# Shaping a minibinder for 3-aminobutyryl-CoA ammonia lyase

The target is bacterial 3-aminobutyryl-CoA ammonia lyase.

Target sequence: MVRESVLRYRMNKGHYAGGVVQPNIHLDIYGDVGTELCVLQDGDESLFASYENVEFLAPVYEGDYIEARGRIVKVGNSSRRCEFETYKVATPARRNGKPDAAESDVDVLDPPVLVARAVGTLVVKKPLQRGVQPSGVVKNRWD

Starting binder sequence: SEEQYREIHEARFRIIDLLVRGDFDEARRLMDELKRKFSLREFRAALNENGEFAFTIKGKFGPEAAKALVKALGEVIHELLKEN

Predicted complex (target, then binder):
Amino acid sequence: MVRESVLRYRMNKGHYAGGVVQPNIHLDIYGDVGTELCVLQDGDESLFASYENVEFLAPVYEGDYIEARGRIVKVGNSSRRCEFETYKVATPARRNGKPDAAESDVDVLDPPVLVARAVGTLVVKKPLQRGVQPSGVVKNRWD
Amino acid sequence: SEEQYREIHEARFRIIDLLVRGDFDEARRLMDELKRKFSLREFRAALNENGEFAFTIKGKFGPEAAKALVKALGEVIHELLKEN
Repeated sequence: MVRESVLRYRMNKGHYAGGVVQPNIHLDIYGDVGTELCVLQDGDESLFASYENVEFLAPVYEGDYIEARGRIVKVGNSSRRCEFETYKVATPARRNGKPDAAESDVDVLDPPVLVARAVGTLVVKKPLQRGVQPSGVVKNRWD
Repeated sequence: SEEQYREIHEARFRIIDLLVRGDFDEARRLMDELKRKFSLREFRAALNENGEFAFTIKGKFGPEAAKALVKALGEVIHELLKEN
């Protein structure tokens, strides 16, 4: 059963002054999230057909850790309408009110901060639909 | 589209100039004009609660057009930071 896809990233490099990450990065990530949703739903990577809305609520900076979440909210004959969200889940301590912290210090944010969201539609052609795939189980790879 | 990217790029200096001067009514009018010209259901740019730029785009876009449009808007934000 397809319920949700979650991908996590560290923003290794800013694109603008002050370490600001360019906002189109979220849409690249949503491509990956949507692809995973369709792999789980249909056994196919799909084609990303369109966006309906895109919201950027706060910038992301170099060194931030983000979590992109997506879910299928409508299943059509060939279309999969998805909702996507990006949360900032950790940020360098020096950017979080602790200018004297060590450079390597990172604060986990609780609650995480919603920084972006979008609505998009992916398409899987009928002949390529192979039914819902086994639910992926993330296991500890060290065991 | 590439055409949409160029038109937003060309408008960015005017939007930046209006925001720097504090002419928020004229900046709003220009943003509304871009909304109409690009057939957007909504285009809004403002400062969030922390004084950081935020923006919303609504419409129907192909994925490459959406990325190009969002990249162009990010560049406008960058130019605002540089010109002050």

Every structure and change in binding described here is computed, not measured.

## The third helix and its neighbours

Problem: In trial 1, binder H78, in the third helix, rests against target Y16. What does H78D do?

Solution: Predicted binding is stronger, and H78D enters the working design. Aspartate keeps the Y16 contact and hydrogen-bonds to the backbone of target A17. Its carboxylate, a good acceptor, probably helps anchor the helix to this target loop.

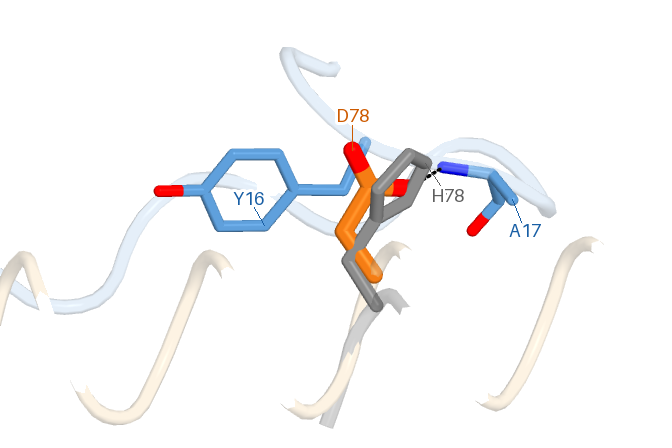
H78D beside target Y16 and A17, with the old side chain gray, the new one orange and target residues blue. Dashes in these pictures mark polar contacts in a single prediction; the description keeps to bonds found in a majority of the models.

Problem: Trial 2 combines A54P, F61I and V70A. Binder A54 touches target L57, F61 meets target Y51 and V54, and V70 covers target P23, N24, L27 and F56. How does the combination fare?

Solution: The predicted loss is large, and all three are discarded. The binder cannot be placed reliably, and this trial alone cannot identify the cause.

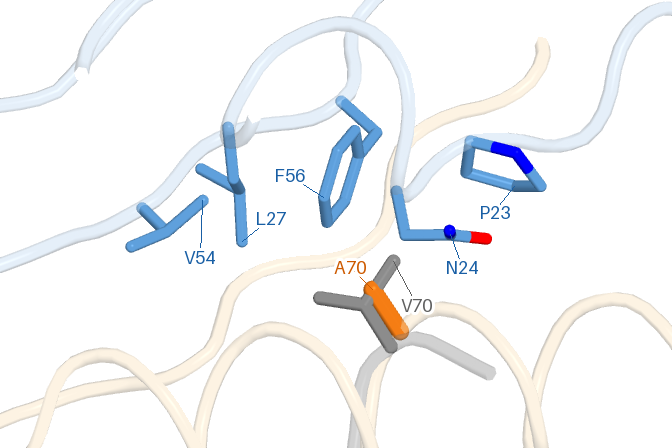
V70A with target P23, N24, L27, V54 and F56.

Problem: Binder I77, in the third helix, has no lasting target contact at this stage. What follows from I77R in trial 3?

Solution: Predicted binding is much weaker, so isoleucine stays. Arginine reaches target V20, but a charged group may be poorly accommodated beside that nonpolar side chain.

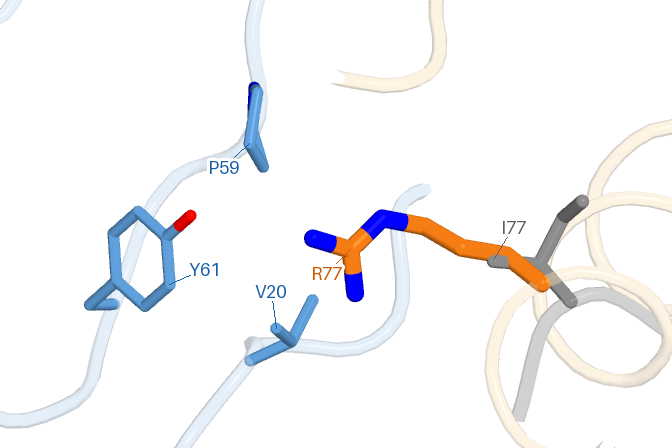
I77R with target V20, P59 and Y61.

Problem: Binder A65, early in that helix, also lacks a steady target partner. Does A65R matter in trial 4?

Solution: It brings a predicted loss and is dropped. Arginine finds no partner either. Binder K71 loses a backbone hydrogen bond to target N24, though the connection is unclear.

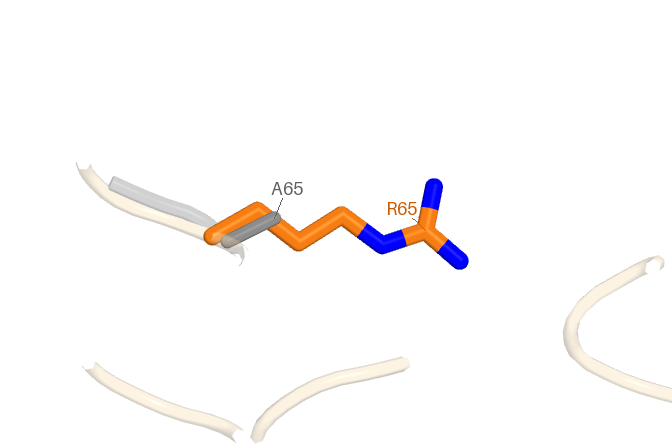
A65R, with no target residue near enough to draw.

## The loop and the strand edge

Problem: Binder loop residue F61 hydrogen-bonds to target Y51 backbone to backbone, and lies against target Y51 and V54. What happens with F61A in trial 5?

Solution: Predicted binding weakens, and the working design is unchanged. Alanine preserves the backbone bond but loses the packing, suggesting that a methyl group is too small for this hydrophobic patch.

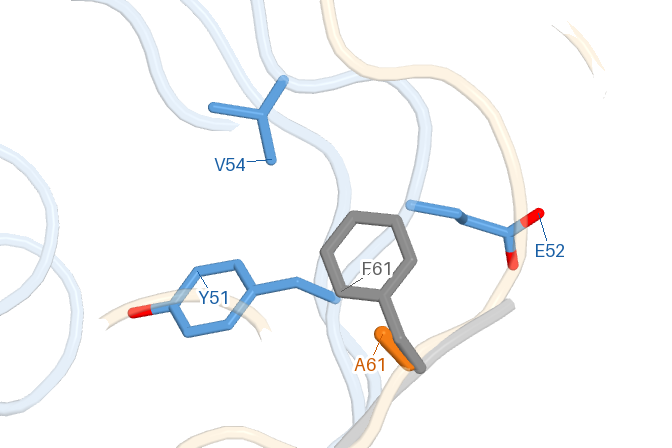
F61A with target Y51, E52 and V54.

Problem: Trial 6 replaces the same phenylalanine, still against target Y51 and V54. What about F61I?

Solution: This is a predicted gain, and it is carried forward. Isoleucine retains the backbone bond and packing with target Y51, though not V54, while binder P63 gains contact with target A49 and Y51. A branched side chain may supply enough nonpolar surface while letting the loop settle.

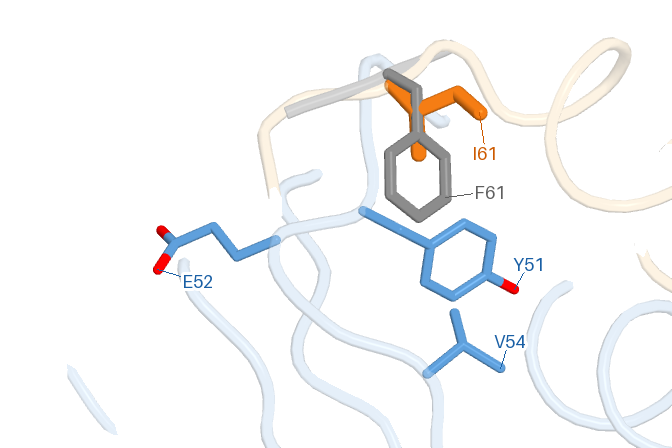
F61I with target Y51, E52 and V54.

Problem: Trial 7 joins I57V, G62S and V70A. Binder I57 pairs with the backbone of target V54, G62 grazes target A49 and S50, and V70 contacts target P23, N24, L27 and F56. What is the net effect?

Solution: Predicted binding strengthens, and all three are kept. V57 maintains the pairing, S62 has no steady target contact, and A70 gives up only target L27. Binder T56 and G59 gain contacts with target E55 and N53, respectively, while binder K67 loses its salt bridge to target D28. Smaller side chains at 57 and 70 may ease the fit, but no single substitution can be credited.

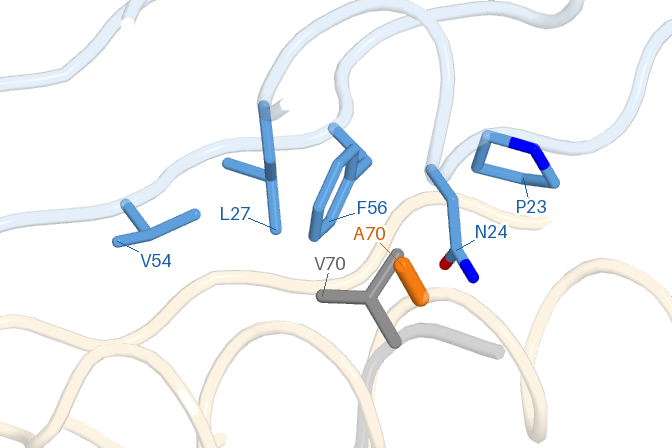
V70A among target P23, N24, L27, V54 and F56.

## The second strand and the scaffold behind it

Problem: Binder Q4, in the first helix, makes no stable target contact. How does Q4K fare in trial 8?

Solution: A large predicted loss rules it out. Lysine does not engage the target either. Binder G59 loses its bond to target N53 while other contacts return, leaving the size of the loss unexplained.

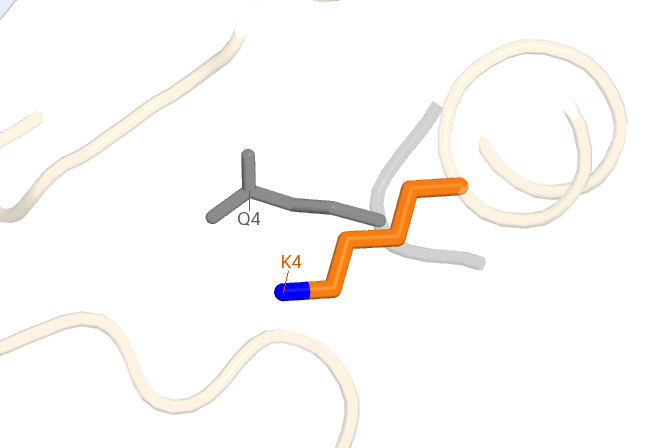
Q4K, with no target residue close enough to show.

Problem: Binder A54, in the second strand, sits against target L57. What does trial 9 yield with A54K?

Solution: Predicted binding is far weaker, and alanine remains. Lysine still touches target L57, so the cost may come from placing a long, charged side chain beside leucine.

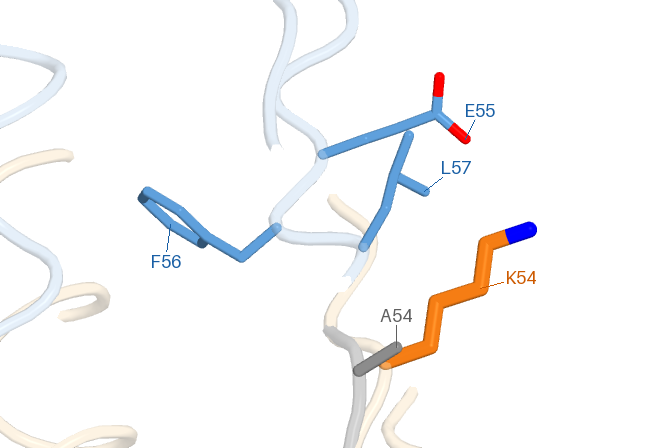
A54K with target E55, F56 and L57.

Problem: Trial 10 changes the same alanine beside target L57. What does A54P do alone?

Solution: It causes a large predicted loss and is rejected. No dependable bound arrangement emerges. Proline lacks an amide hydrogen and restricts the backbone, probably distorting the strand that pairs with the target. This substitution could account for trial 2.

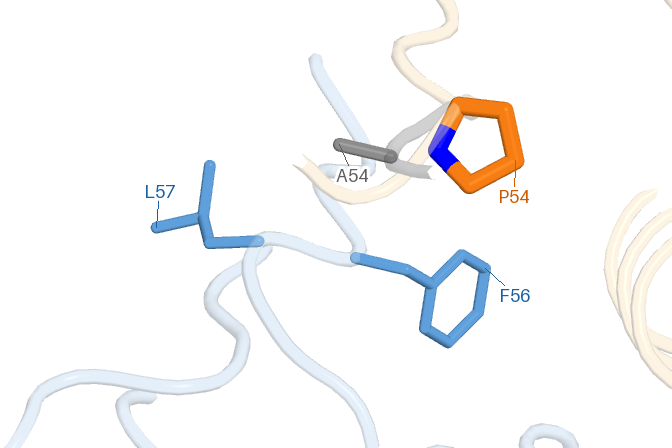
A54P with target F56 and L57.

Problem: Trial 11 makes N48G, I61V and L81K. Binder N48, in the first strand, hydrogen-bonds to the backbone of target L57, I61 meets target Y51, and L81, in the third helix, touches target A17. Which way does the prediction move?

Solution: Modelled binding falls sharply, and none is kept. G48 loses the hydrogen bond, V61 holds its contacts, and K81 touches target A17 and V20. Binder E52 and A54 lose contacts with target Y61 and L57. That end of the sheet may loosen, although the three effects cannot be separated.

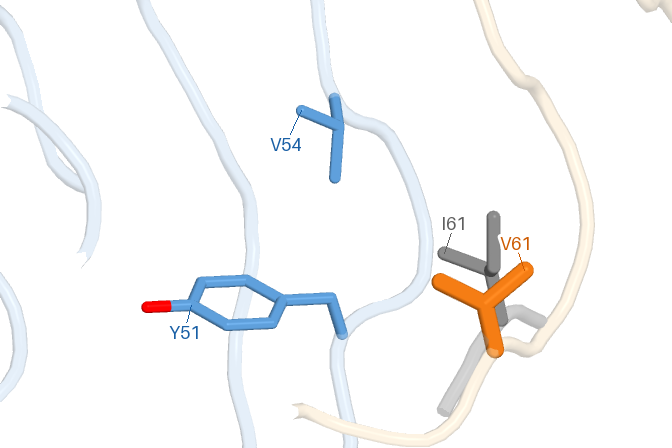
I61V with target Y51 and V54.

Problem: Binder A65 still has no steady target contact. What does A65R do to the present working design in trial 12?

Solution: This time the predicted loss is large, and alanine stays. Arginine again lacks a target partner, while binder L73 loses contact with target P23. An indirect shift of the helix is possible.

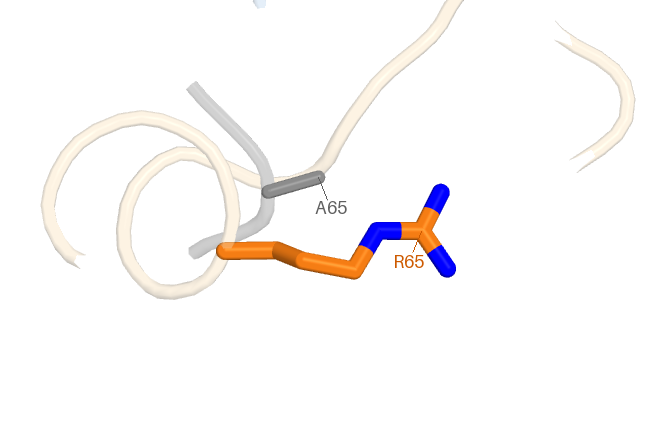
A65R, with no target residue within drawing distance.

Problem: Binder M31, in the second helix, has no persistent contact with the target. What comes of M31L in trial 13?

Solution: Predicted binding drops steeply, so methionine is retained. Leucine makes no steady target contact, but backbone bonds shift: binder G59 loses those to target E52 and N53, and binder V57 gains one to N53. Altered packing within the binder may be responsible.

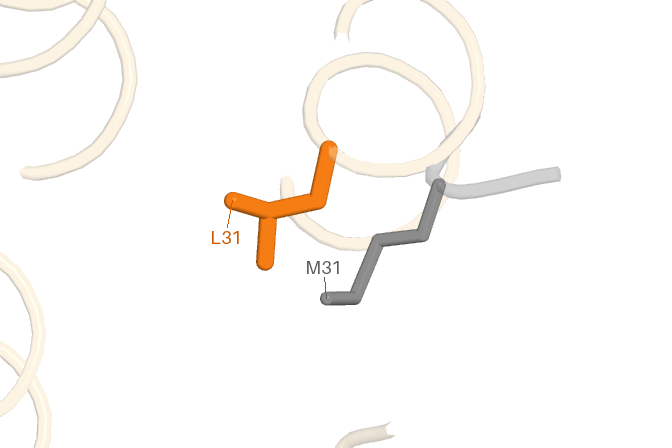
M31L, with no target residue nearby to display.

## Where strand and helix face the target

Problem: Trial 14 combines F55Y, K67E and L81H. Binder F55 pairs with the backbone of target F56, K67 brushes target N24 and L27, and L81 touches target A17. What results?

Solution: The set gives a large predicted loss and is discarded. Y55 adds packing against target F56, and H81 meets target A17 and G18. However, E67 lies near target D28, and binder K58 near target R117. Repulsion between like charges is a plausible cause, though not an isolated one.

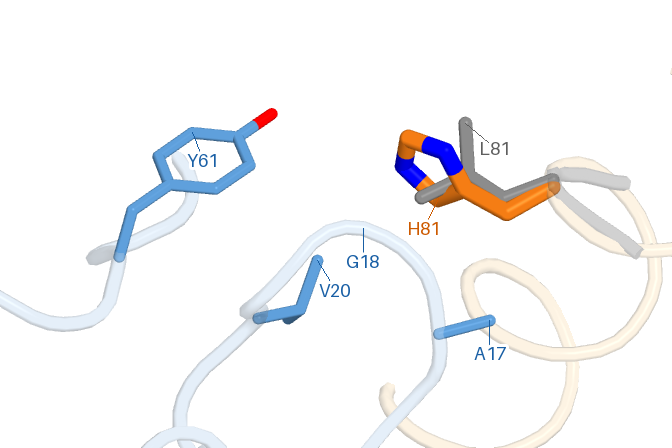
L81H with target A17, G18, V20 and Y61.

Problem: Binder L69, in the third helix, has no regular target contact. Does L69V change anything in trial 15?

Solution: Predicted binding is stronger, and L69V joins the working design. Valine only grazes target F56, and no other contacts change, so they offer little explanation.

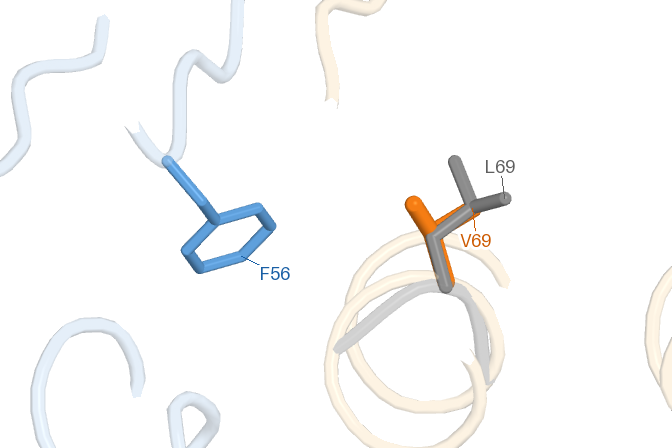
L69V with target F56.

Problem: Binder V57 pairs with the backbone of target V54. How does V57F fare in trial 16?

Solution: Predicted binding is much weaker, so valine stays. Phenylalanine keeps the pairing and adds packing against V54, but binder R41 loses its salt bridge to target E52, G59 its bond to target N53, and A70 its contact with target P23. The ring may wedge the surfaces apart.

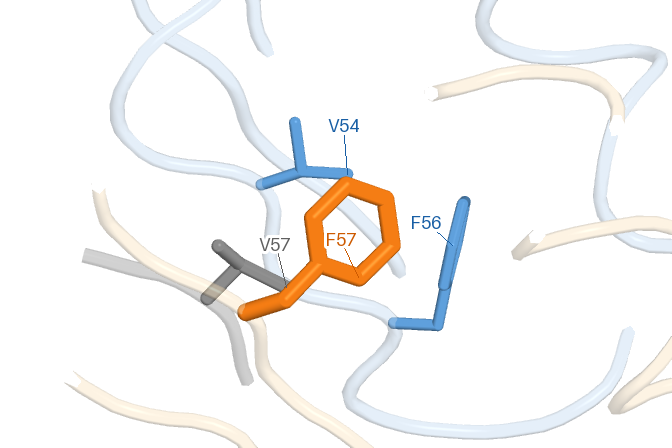
V57F with target V54 and F56.

Problem: Trial 17 makes F55Y, K67H and D78Y. Binder F55 pairs with target F56, K67 leans on target L27, and D78 touches target Y16 while bonding to the A17 backbone. What happens?

Solution: A large predicted loss leaves the working design unchanged. Y55 keeps the pairing, and H67 retains target L27 while adding hydrogen bonds to target N24. Y78 contacts target Y16 and A17 without the hydrogen bond. Losing that anchor may matter, as trial 1 suggests, but the other substitutions could contribute.

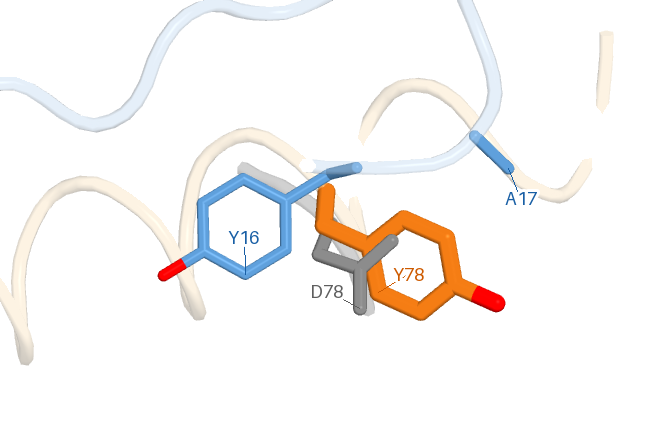
D78Y with target Y16 and A17.

## The whole interface

The best design comes from trial 15 and carries I57V, F61I, G62S, L69V, V70A and H78D. Its predicted binding is far stronger than that of the starting binder, and its interface is modelled with confidence.

Final sequence: SEEQYREIHEARFRIIDLLVRGDFDEARRLMDELKRKFSLREFRAALNENGEFAFTVKGKISPEAAKAVAKALGEVIDELLKEN

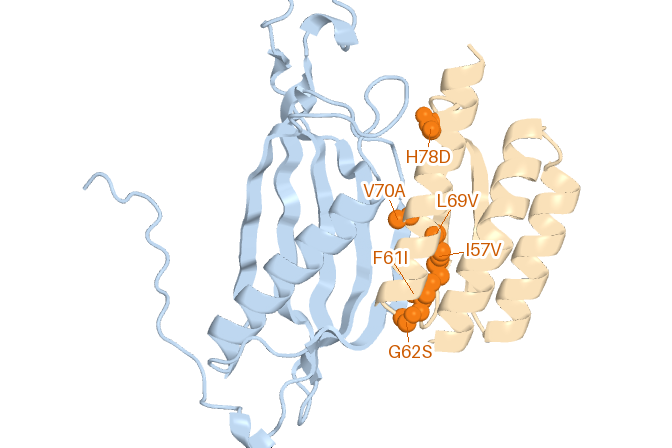
The final complex, with the target pale blue, the binder pale orange and side chains that differ from the start as orange spheres.

The predictions favor backbone pairing from binder positions 55, 57, 59 and 61 to target F56, V54, E52 and Y51. Along this edge they prefer modest nonpolar side chains: alanine at 54, valine over phenylalanine at 57, and isoleucine over alanine or phenylalanine at 61. Binder R41 and N48 add polar contacts alongside.

In the third helix, they favor a nonpolar face, with binder A70 and L73 against target P23 and F56, I77 against target V20, and L81 against target A17. Aspartate at binder position 78 supplies a hydrogen bond, and valine is preferred to leucine at 69.

They disfavor proline or lysine at binder position 54, arginine at 65 or 77, and possibly negative charge near target D28. They also favor keeping binder Q4 and M31, where the substitutions tried bring large predicted losses without any steady target contact.